A binder for this site on 25S rRNA adenine-N(1) methyltransferase from Saccharomycetales faces a mixed chemical problem. The target's β-strands present backbone groups that need hydrogen-bond partners, beside nonpolar side chains that need cover and charged residues that favor water. All structures and effects described here are computed predictions, judged at the binding interface, and none is measured.

Target sequence: MILQQDFMKRDLPKSDKEKYNLISCSLVLNFVPSHEERGQMLKRITQFLKKPVASIDKSQQLRLLSSLFLVLPLPCVTNSRYLDKEHLQKIMKSLGFTQTFYHEAKKVAYWIFDWDGKIQRNASFTKKELHSGSNRNNFCITL

Starting binder sequence: DDVRILFFFMNDGGHVFVFDDPSLEKFIEFVLDAFSFSSDSDDDEDDREEYARIFKELLERLRRFR

In silico complex, binder last:
């Protein structure tokens, strides 16, 4: 079933059963107009992810996934004054995400971030010019 | 079949999609429609094929984390 809903107003999961192993935020963050709301959306995603479980034995099996699949227009990280791949990685790491995959296609970039299972409430990133240039866009993520 | 996936797509204030049984083709079609790719059909077709390949590889990798 497809539900049209503002994610920022979606009820938080009431139990781990209502949480997800993988969240795909594909071409969504770039439509959020506020720099701060972009950061808050990434932060809120951790509240919808299941905690990862490290489990291994010889008959072994499935480990629980806890990951974000992120897709952005490529210029958001290659041609912005306020964001690049390194800065995005820092923001995501402050939320407990480790980058484990990255790929650039013609028009977009793809990431997998694996979550450590810890809710981070004190992460802070302010707007800071990283690159200058009159032809650079102003895509920015603040927390 | 054990992996719960939340896809979200944003429209006028945001949309949240829940797929418990992900169809790779349907997911890719949905994302490409949302992308509003240009009418240059060769570019759109190449992007769709590349996205499908990448997403399939990502799902395989994620299943290996188990």
């Amino acid at each position: 079933m497809i539900l049209q809903q503002d994610f920022m107003k979606r009820d938080l999961p009431k139990s781990d059963k209502e949480k997800y192993n993988l969240i795909s935020c594909s071409l969504v963050l770039n439509f959020v107009p506020s720099h701060e709301e972009r950061g808050q959306m990434l932060k809120r995603i951790t509240q919808f992810l299941k905690k990862p479980v490290a489990s291994i034995d010889k008959s072994q099996q499935l480990r629980l996934l806890s990951s974000l699949f992120l897709v952005l227009p490529l210029p958001c990280v290659t041609n912005s004054r306020y964001l690049d791949k390194e800065h995005l990685q820092k923001i995501m790491k402050s939320l407990g995400f480790t980058q484990t995959f990255y790929h650039e296609a013609k028009k977009v970039a793809y990431w997998i971030f694996d979550w450590d299972g810890k809710i981070q409430r004190n992460a802070s990133f302010t707007k800071k010019e990283l690159h200058s240039g009159s032809n650079r866009n102003n895509f920015c993520i603040t927390l | 079949d054990d992996v719960r996936i939340l896809f979200f797509f944003m429209n006028d204030g945001g949309h949240v999609f829940v797929f418990d049984d992900p169809s790779l083709e349907k997911f890719i079609e949905f994302v490409l429609d949302a992308f509003s790719f240009s009418s240059d059909s060769d570019d759109d077709e190449d992007d769709r094929e590349e996205y499908a390949r990448i997403f399939k590889e990502l799902l395989e990798r994620l299943r290996r984390f188990r």

The 66-residue minibinder pairs two strands with target strands, and its second helix lies across the target's sheet. Each mutant is made from the current lead, initially the starting design, and compared with it. Residues belong to the binder unless identified as the target's.

E50N replaces a second-helix glutamate that hydrogen-bonds to target H103. Predicted affinity is essentially unchanged, and the substitution is not kept. N50 only grazes target H103, A105 and Y110, while D47 gains hydrogen bonds to target K107 and Y110, which may offset the lost bond.

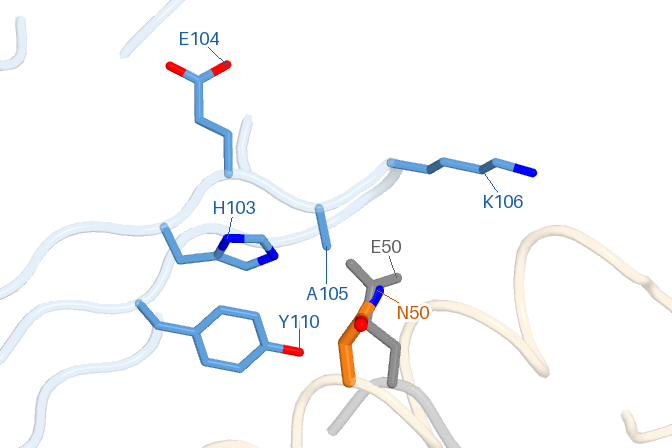
E50N with target H103, A105 and Y110, showing the old side chain in gray, the new one in orange and target residues in blue. Here and below, any dashes link polar atoms that lie close in one sampled model; the text counts only contacts that most of the models share.

F65V shrinks a residue at the end of the second helix that rests against target L65. The substitution is predicted to be harmless, and the lead stands. Valine finds no lasting contact, which suggests that this peripheral packing contributes little.

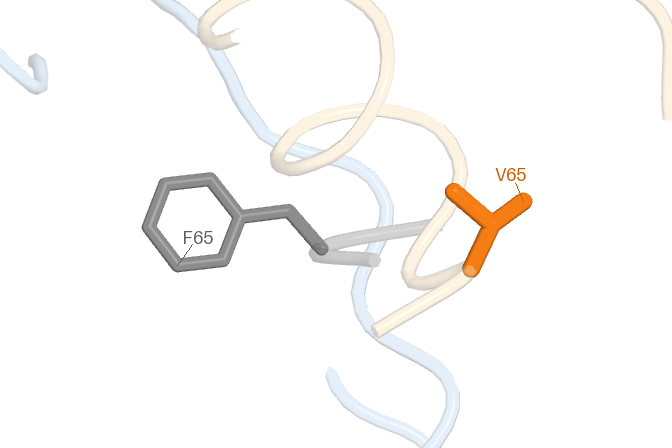
F65V, with the old binder overlaid on the new pose and no target residue near enough to draw.

M10W puts an indole in place of a first-strand methionine that touches target F31. Predicted affinity holds level, so methionine stays. W10 reaches target V28 as well as F31, and Y51 gains target V71, but the added packing brings no evident benefit.

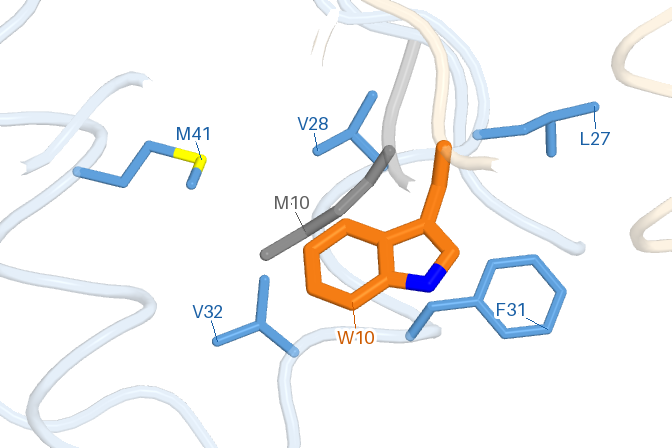
M10W beside target L27, V28 and F31.

M10Q exchanges the same methionine, against target F31, for a polar amide. This too is predicted to be harmless and is not adopted. Glutamine also contacts target V28 and F31, so the position appears to tolerate differences in both size and polarity.

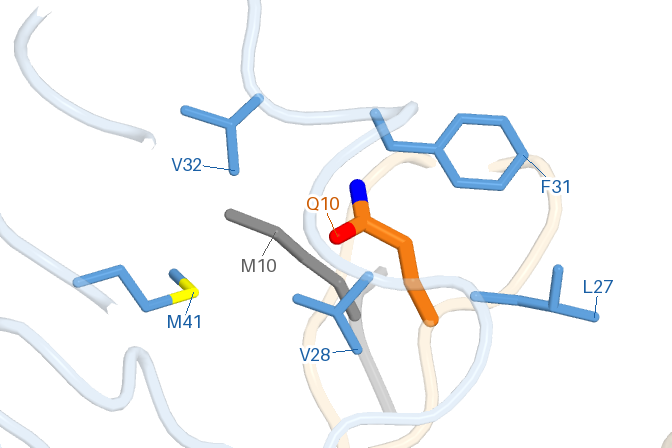
M10Q beside target L27, V28 and F31.

A double mutant combines H15I in the second strand with F37I in a loop. H15 packs against and hydrogen-bonds to target Q4, while F37 lies on target K107. Predicted affinity stays about the same, as does the lead. I15 keeps the packing without the hydrogen bond, I37 has no steady partner, and F19 picks up target M1. The lost contacts seem dispensable, although opposing effects could cancel.

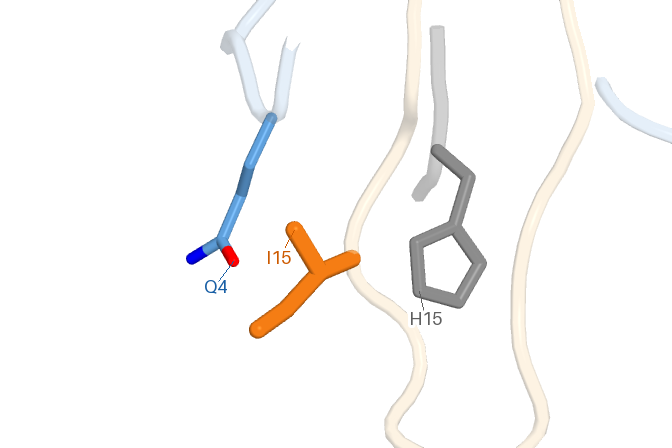
H15I near target Q4, with the old binder overlaid on the new pose.

F17Y adds a hydroxyl to a second-strand ring that only brushes target I2 and L3. Predicted affinity rises, and this mutant becomes the current lead. Y17 lies against target Q4, while F9 and F19 gain target I2 and M1, respectively. H15 loses its hydrogen bond to target Q4, and F35 its contact with target V108. A more polar ring plausibly suits the neighboring glutamine and helps seat this region.

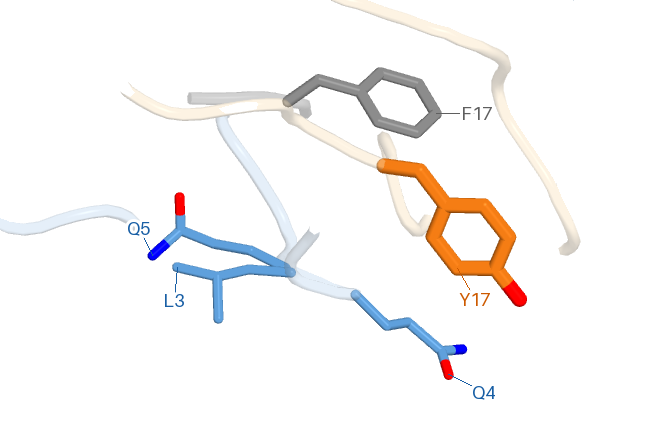
F17Y with target L3, Q4 and Q5, the old binder overlaid on the new pose.

F55Y makes the same chemical change in the second helix, where F55 has no persistent target contact in the current lead. The substitution is predicted to be harmless and is not carried forward. Y55 is equally unengaged, so its hydroxyl probably has no partner on the target.

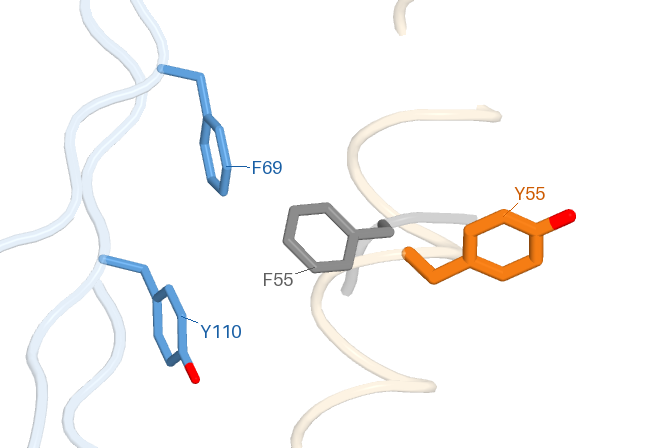
F55Y with target F69 and Y110.

F35D places a charge at a loop position whose ring now rests on target Y110. There is no appreciable change in predicted affinity, and the lead is retained. Aspartate makes only glancing contact with target V108 and Y110, implying that the aromatic packing here is not essential.

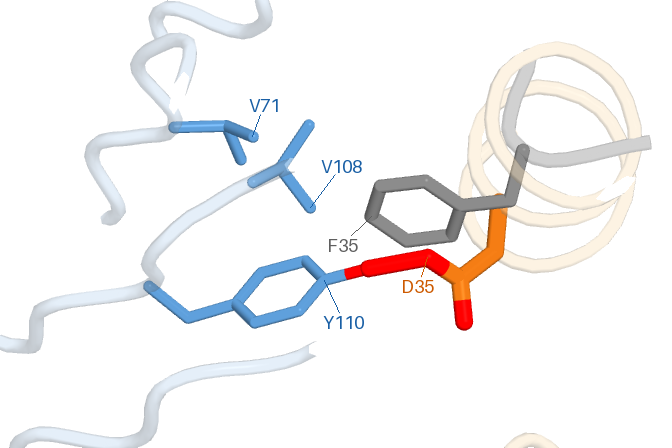
F35D with target V71, V108 and Y110.

E50Y replaces the glutamate that hydrogen-bonds to and lies against target H103. Predicted affinity falls, and the mutant is set aside. Y50 packs against target F101 and H103 without the hydrogen bond, while F8 and V16 lose target V28 and F7, respectively. Because E50N gives up the same bond harmlessly in the starting design, the ring's bulk and the accompanying rearrangement are likelier causes.

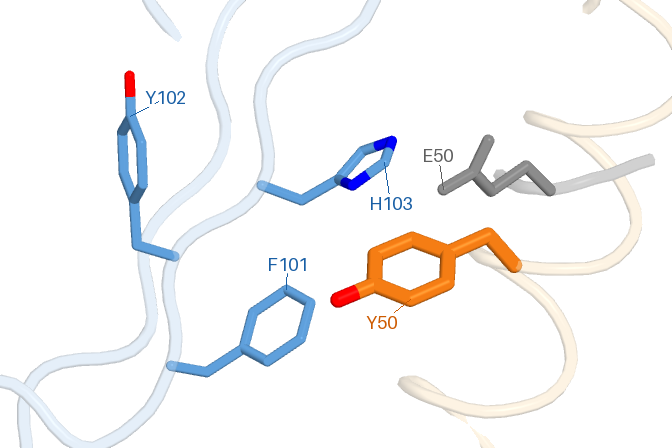
E50Y beside target F101, Y102 and H103.

V18R alters a second-strand valine whose backbone pairs with target L3. The substitution is predicted to be harmful and is dropped. The pose shifts, R18 has no stable contact, and Y17 leaves target Q4. A β-branched valine favors strand geometry, so it may maintain a pairing that the long, charged arginine does not.

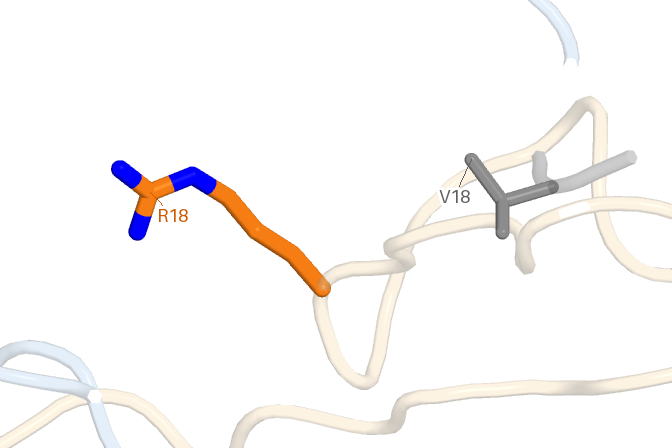
V18R, with the old binder overlaid on the new pose and no target residue within drawing range.

Y17W enlarges the ring that sits on target Q4. Predicted affinity falls, so tyrosine remains. W17 contacts target I2 instead, and the F9 and F19 contacts that arrived with tyrosine disappear. Despite new hydrogen bonds elsewhere, the indole seems to fit this strand less well, perhaps by displacing F9 from target I2.

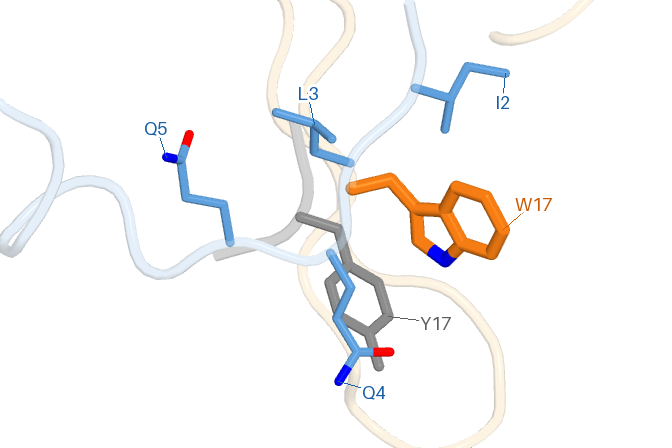
Y17W alongside target I2, L3, Q4 and Q5.

E57Y changes a second-helix glutamate that leans on target F101. The result is a fall in predicted affinity, and the lead is unchanged. Y57 covers target F101 and I112, and Y51 gains a hydrogen bond to target S26, but F9, F19 and F27 lose their contacts with target I2, M1 and L22. These scattered losses may outweigh the gains.

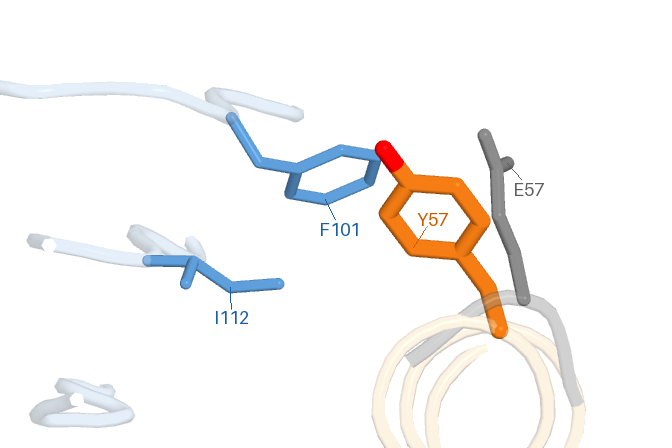
E57Y with target F101 and I112.

V3T and H15N are made together, at a loop valine touching target N21 and a strand histidine that now only skims target D6. The pair is predicted to be harmful and is not kept. T3 retains its partner, N15 brushes target Q4 and Q5, and F9, F19 and F27 again lose packing. The local contacts explain little, and neither substitution can be blamed alone.

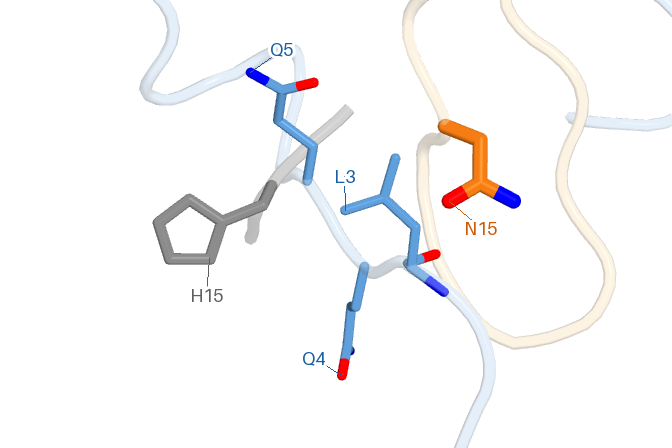
H15N with target L3, Q4 and Q5, the old binder overlaid on the new pose.

L58M lengthens a second-helix side chain seated on target F69. Predicted affinity falls, and leucine stays. M58 reaches target L22, F69 and I112, yet D20 loses its backbone pairing with target M1, F27 leaves target L22 and F35 leaves target Y110. The flexible methionine may win its wider reach at the expense of the overall fit.

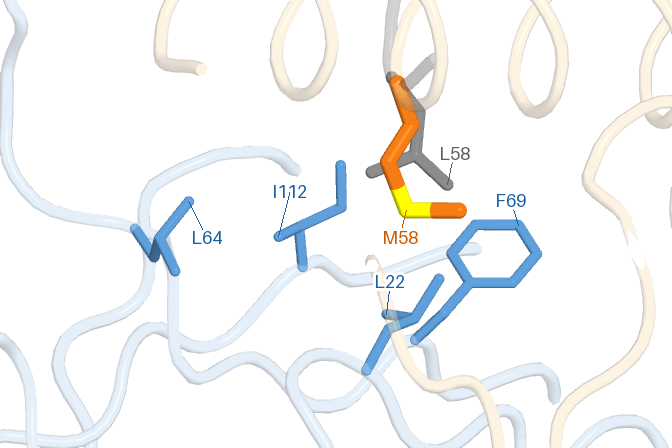
L58M among target L22, L64, F69 and I112.

I5F introduces a ring at a first-strand position in contact with target L22. The substitution is predicted to be helpful and joins F17Y in the current lead. F5 keeps the same partner, but the pose shifts: F7 meets target S26, F8 pairs with that residue's backbone, and H15 regains its hydrogen bond to target Q4. Some packing by F9, V16 and F19 is lost. Similar changes accompany the unfavorable Y17W, so better coverage of target L22 by the ring may be what matters.

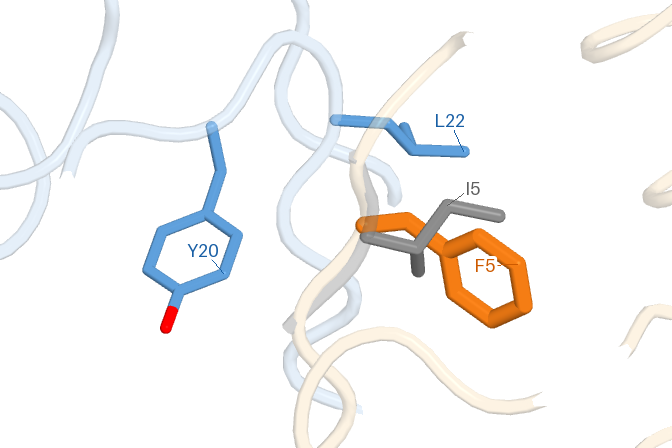
I5F next to target Y20 and L22.

R4K preserves the charge of a first-strand arginine whose side chain hydrogen-bonds to the backbone of target K17 and K19 and lies on target Y20. Predicted affinity falls sharply, and arginine is retained. Lysine keeps the packing and the main-chain bonds to target N21 and L22 but loses the side-chain hydrogen bonds, and F8 no longer pairs with target S26. Charge alone appears insufficient, probably because lysine cannot bridge backbone carbonyls as the broad guanidinium group does.

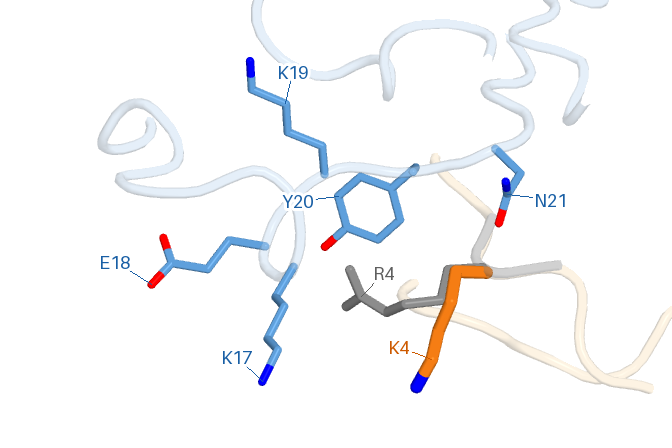
R4K with target K17, E18, K19, Y20 and N21.

R4Q and R66E together replace that same arginine, bonded to target K17 and K19, and the C-terminal arginine, which touches target L62. The combination is predicted to be very harmful and is discarded. No reliable binding pose emerges, so new contacts cannot be assigned. Loss of the R4 guanidinium is a plausible cause given R4K, although R66E may contribute.

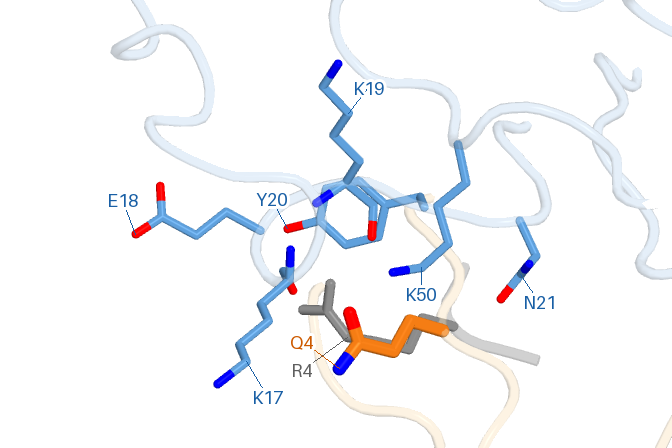
R4Q with target K17, K19, Y20 and N21.

F8I and R66N alter the first strand and the C terminus. F8 contacts target F7, I23, C25, V28, M41 and I45 and pairs with the backbone of target S24 and S26, while R66 rests on target L62. Predicted affinity rises, and both substitutions enter the current lead. I8 preserves the pairing and the packing against target F7, I23 and V28. N66 touches target L64 and hydrogen-bonds to the backbone of target L65. Elsewhere, L6 gains target F7, and F9 and Y17 gain target I2. The strand preference of isoleucine, the new terminal bond or both could be responsible, since neither substitution is tested alone.

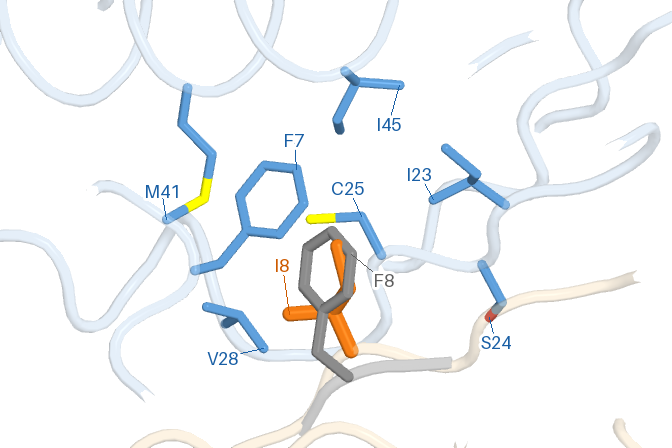
F8I among target F7, I23, C25, V28, M41 and I45.

This mutant is the best design overall. It carries I5F, F8I, F17Y and R66N, its interface is modelled with confidence, and its predicted affinity is far above that of the starting design.

Final binder sequence: DDVRFLFIFMNDGGHVYVFDDPSLEKFIEFVLDAFSFSSDSDDDEDDREEYARIFKELLERLRRFN

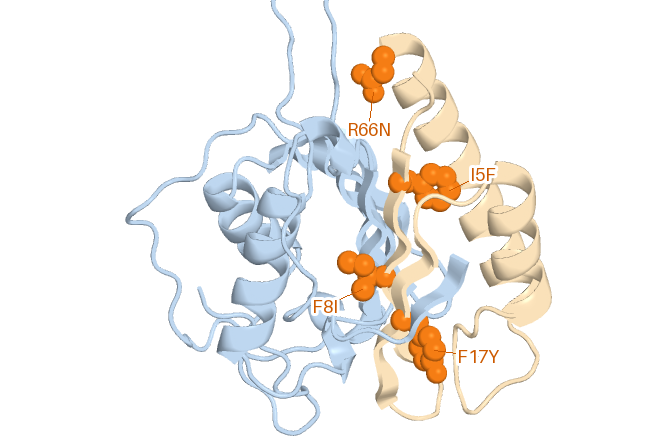
The whole final complex, with the target in pale blue, the binder in pale orange and side chains that differ from the start as orange spheres.

The predictions favor a binder built on backbone pairing, with its first strand bonded to target N21, L22, S24 and S26 and its second to target M1, L3 and Q5. The clearest side-chain requirement is arginine at position 4, directed at the backbone of target K17 to K19. Phenylalanine is favored at position 5 over target L22, tyrosine at 17 beside target Q4, and strand-forming valine at 18. Isoleucine at 8 and asparagine at 66 are favored as a pair. The second helix covers the target's nonpolar patch around L22, F69 and Y110 with Y51, I54, F55, L58 and L62, and leucine is preferred to methionine at 58.

Positions 10, 35 and 65 tolerate the substitutions tried, without predicted gain. The changes to avoid are loss of the guanidinium at 4, arginine at 18, tryptophan at 17, tyrosine at 50 or 57, and V3T combined with H15N. A side chain that reaches more of this target does not necessarily raise predicted affinity, particularly when contacts along the paired strands are lost in exchange.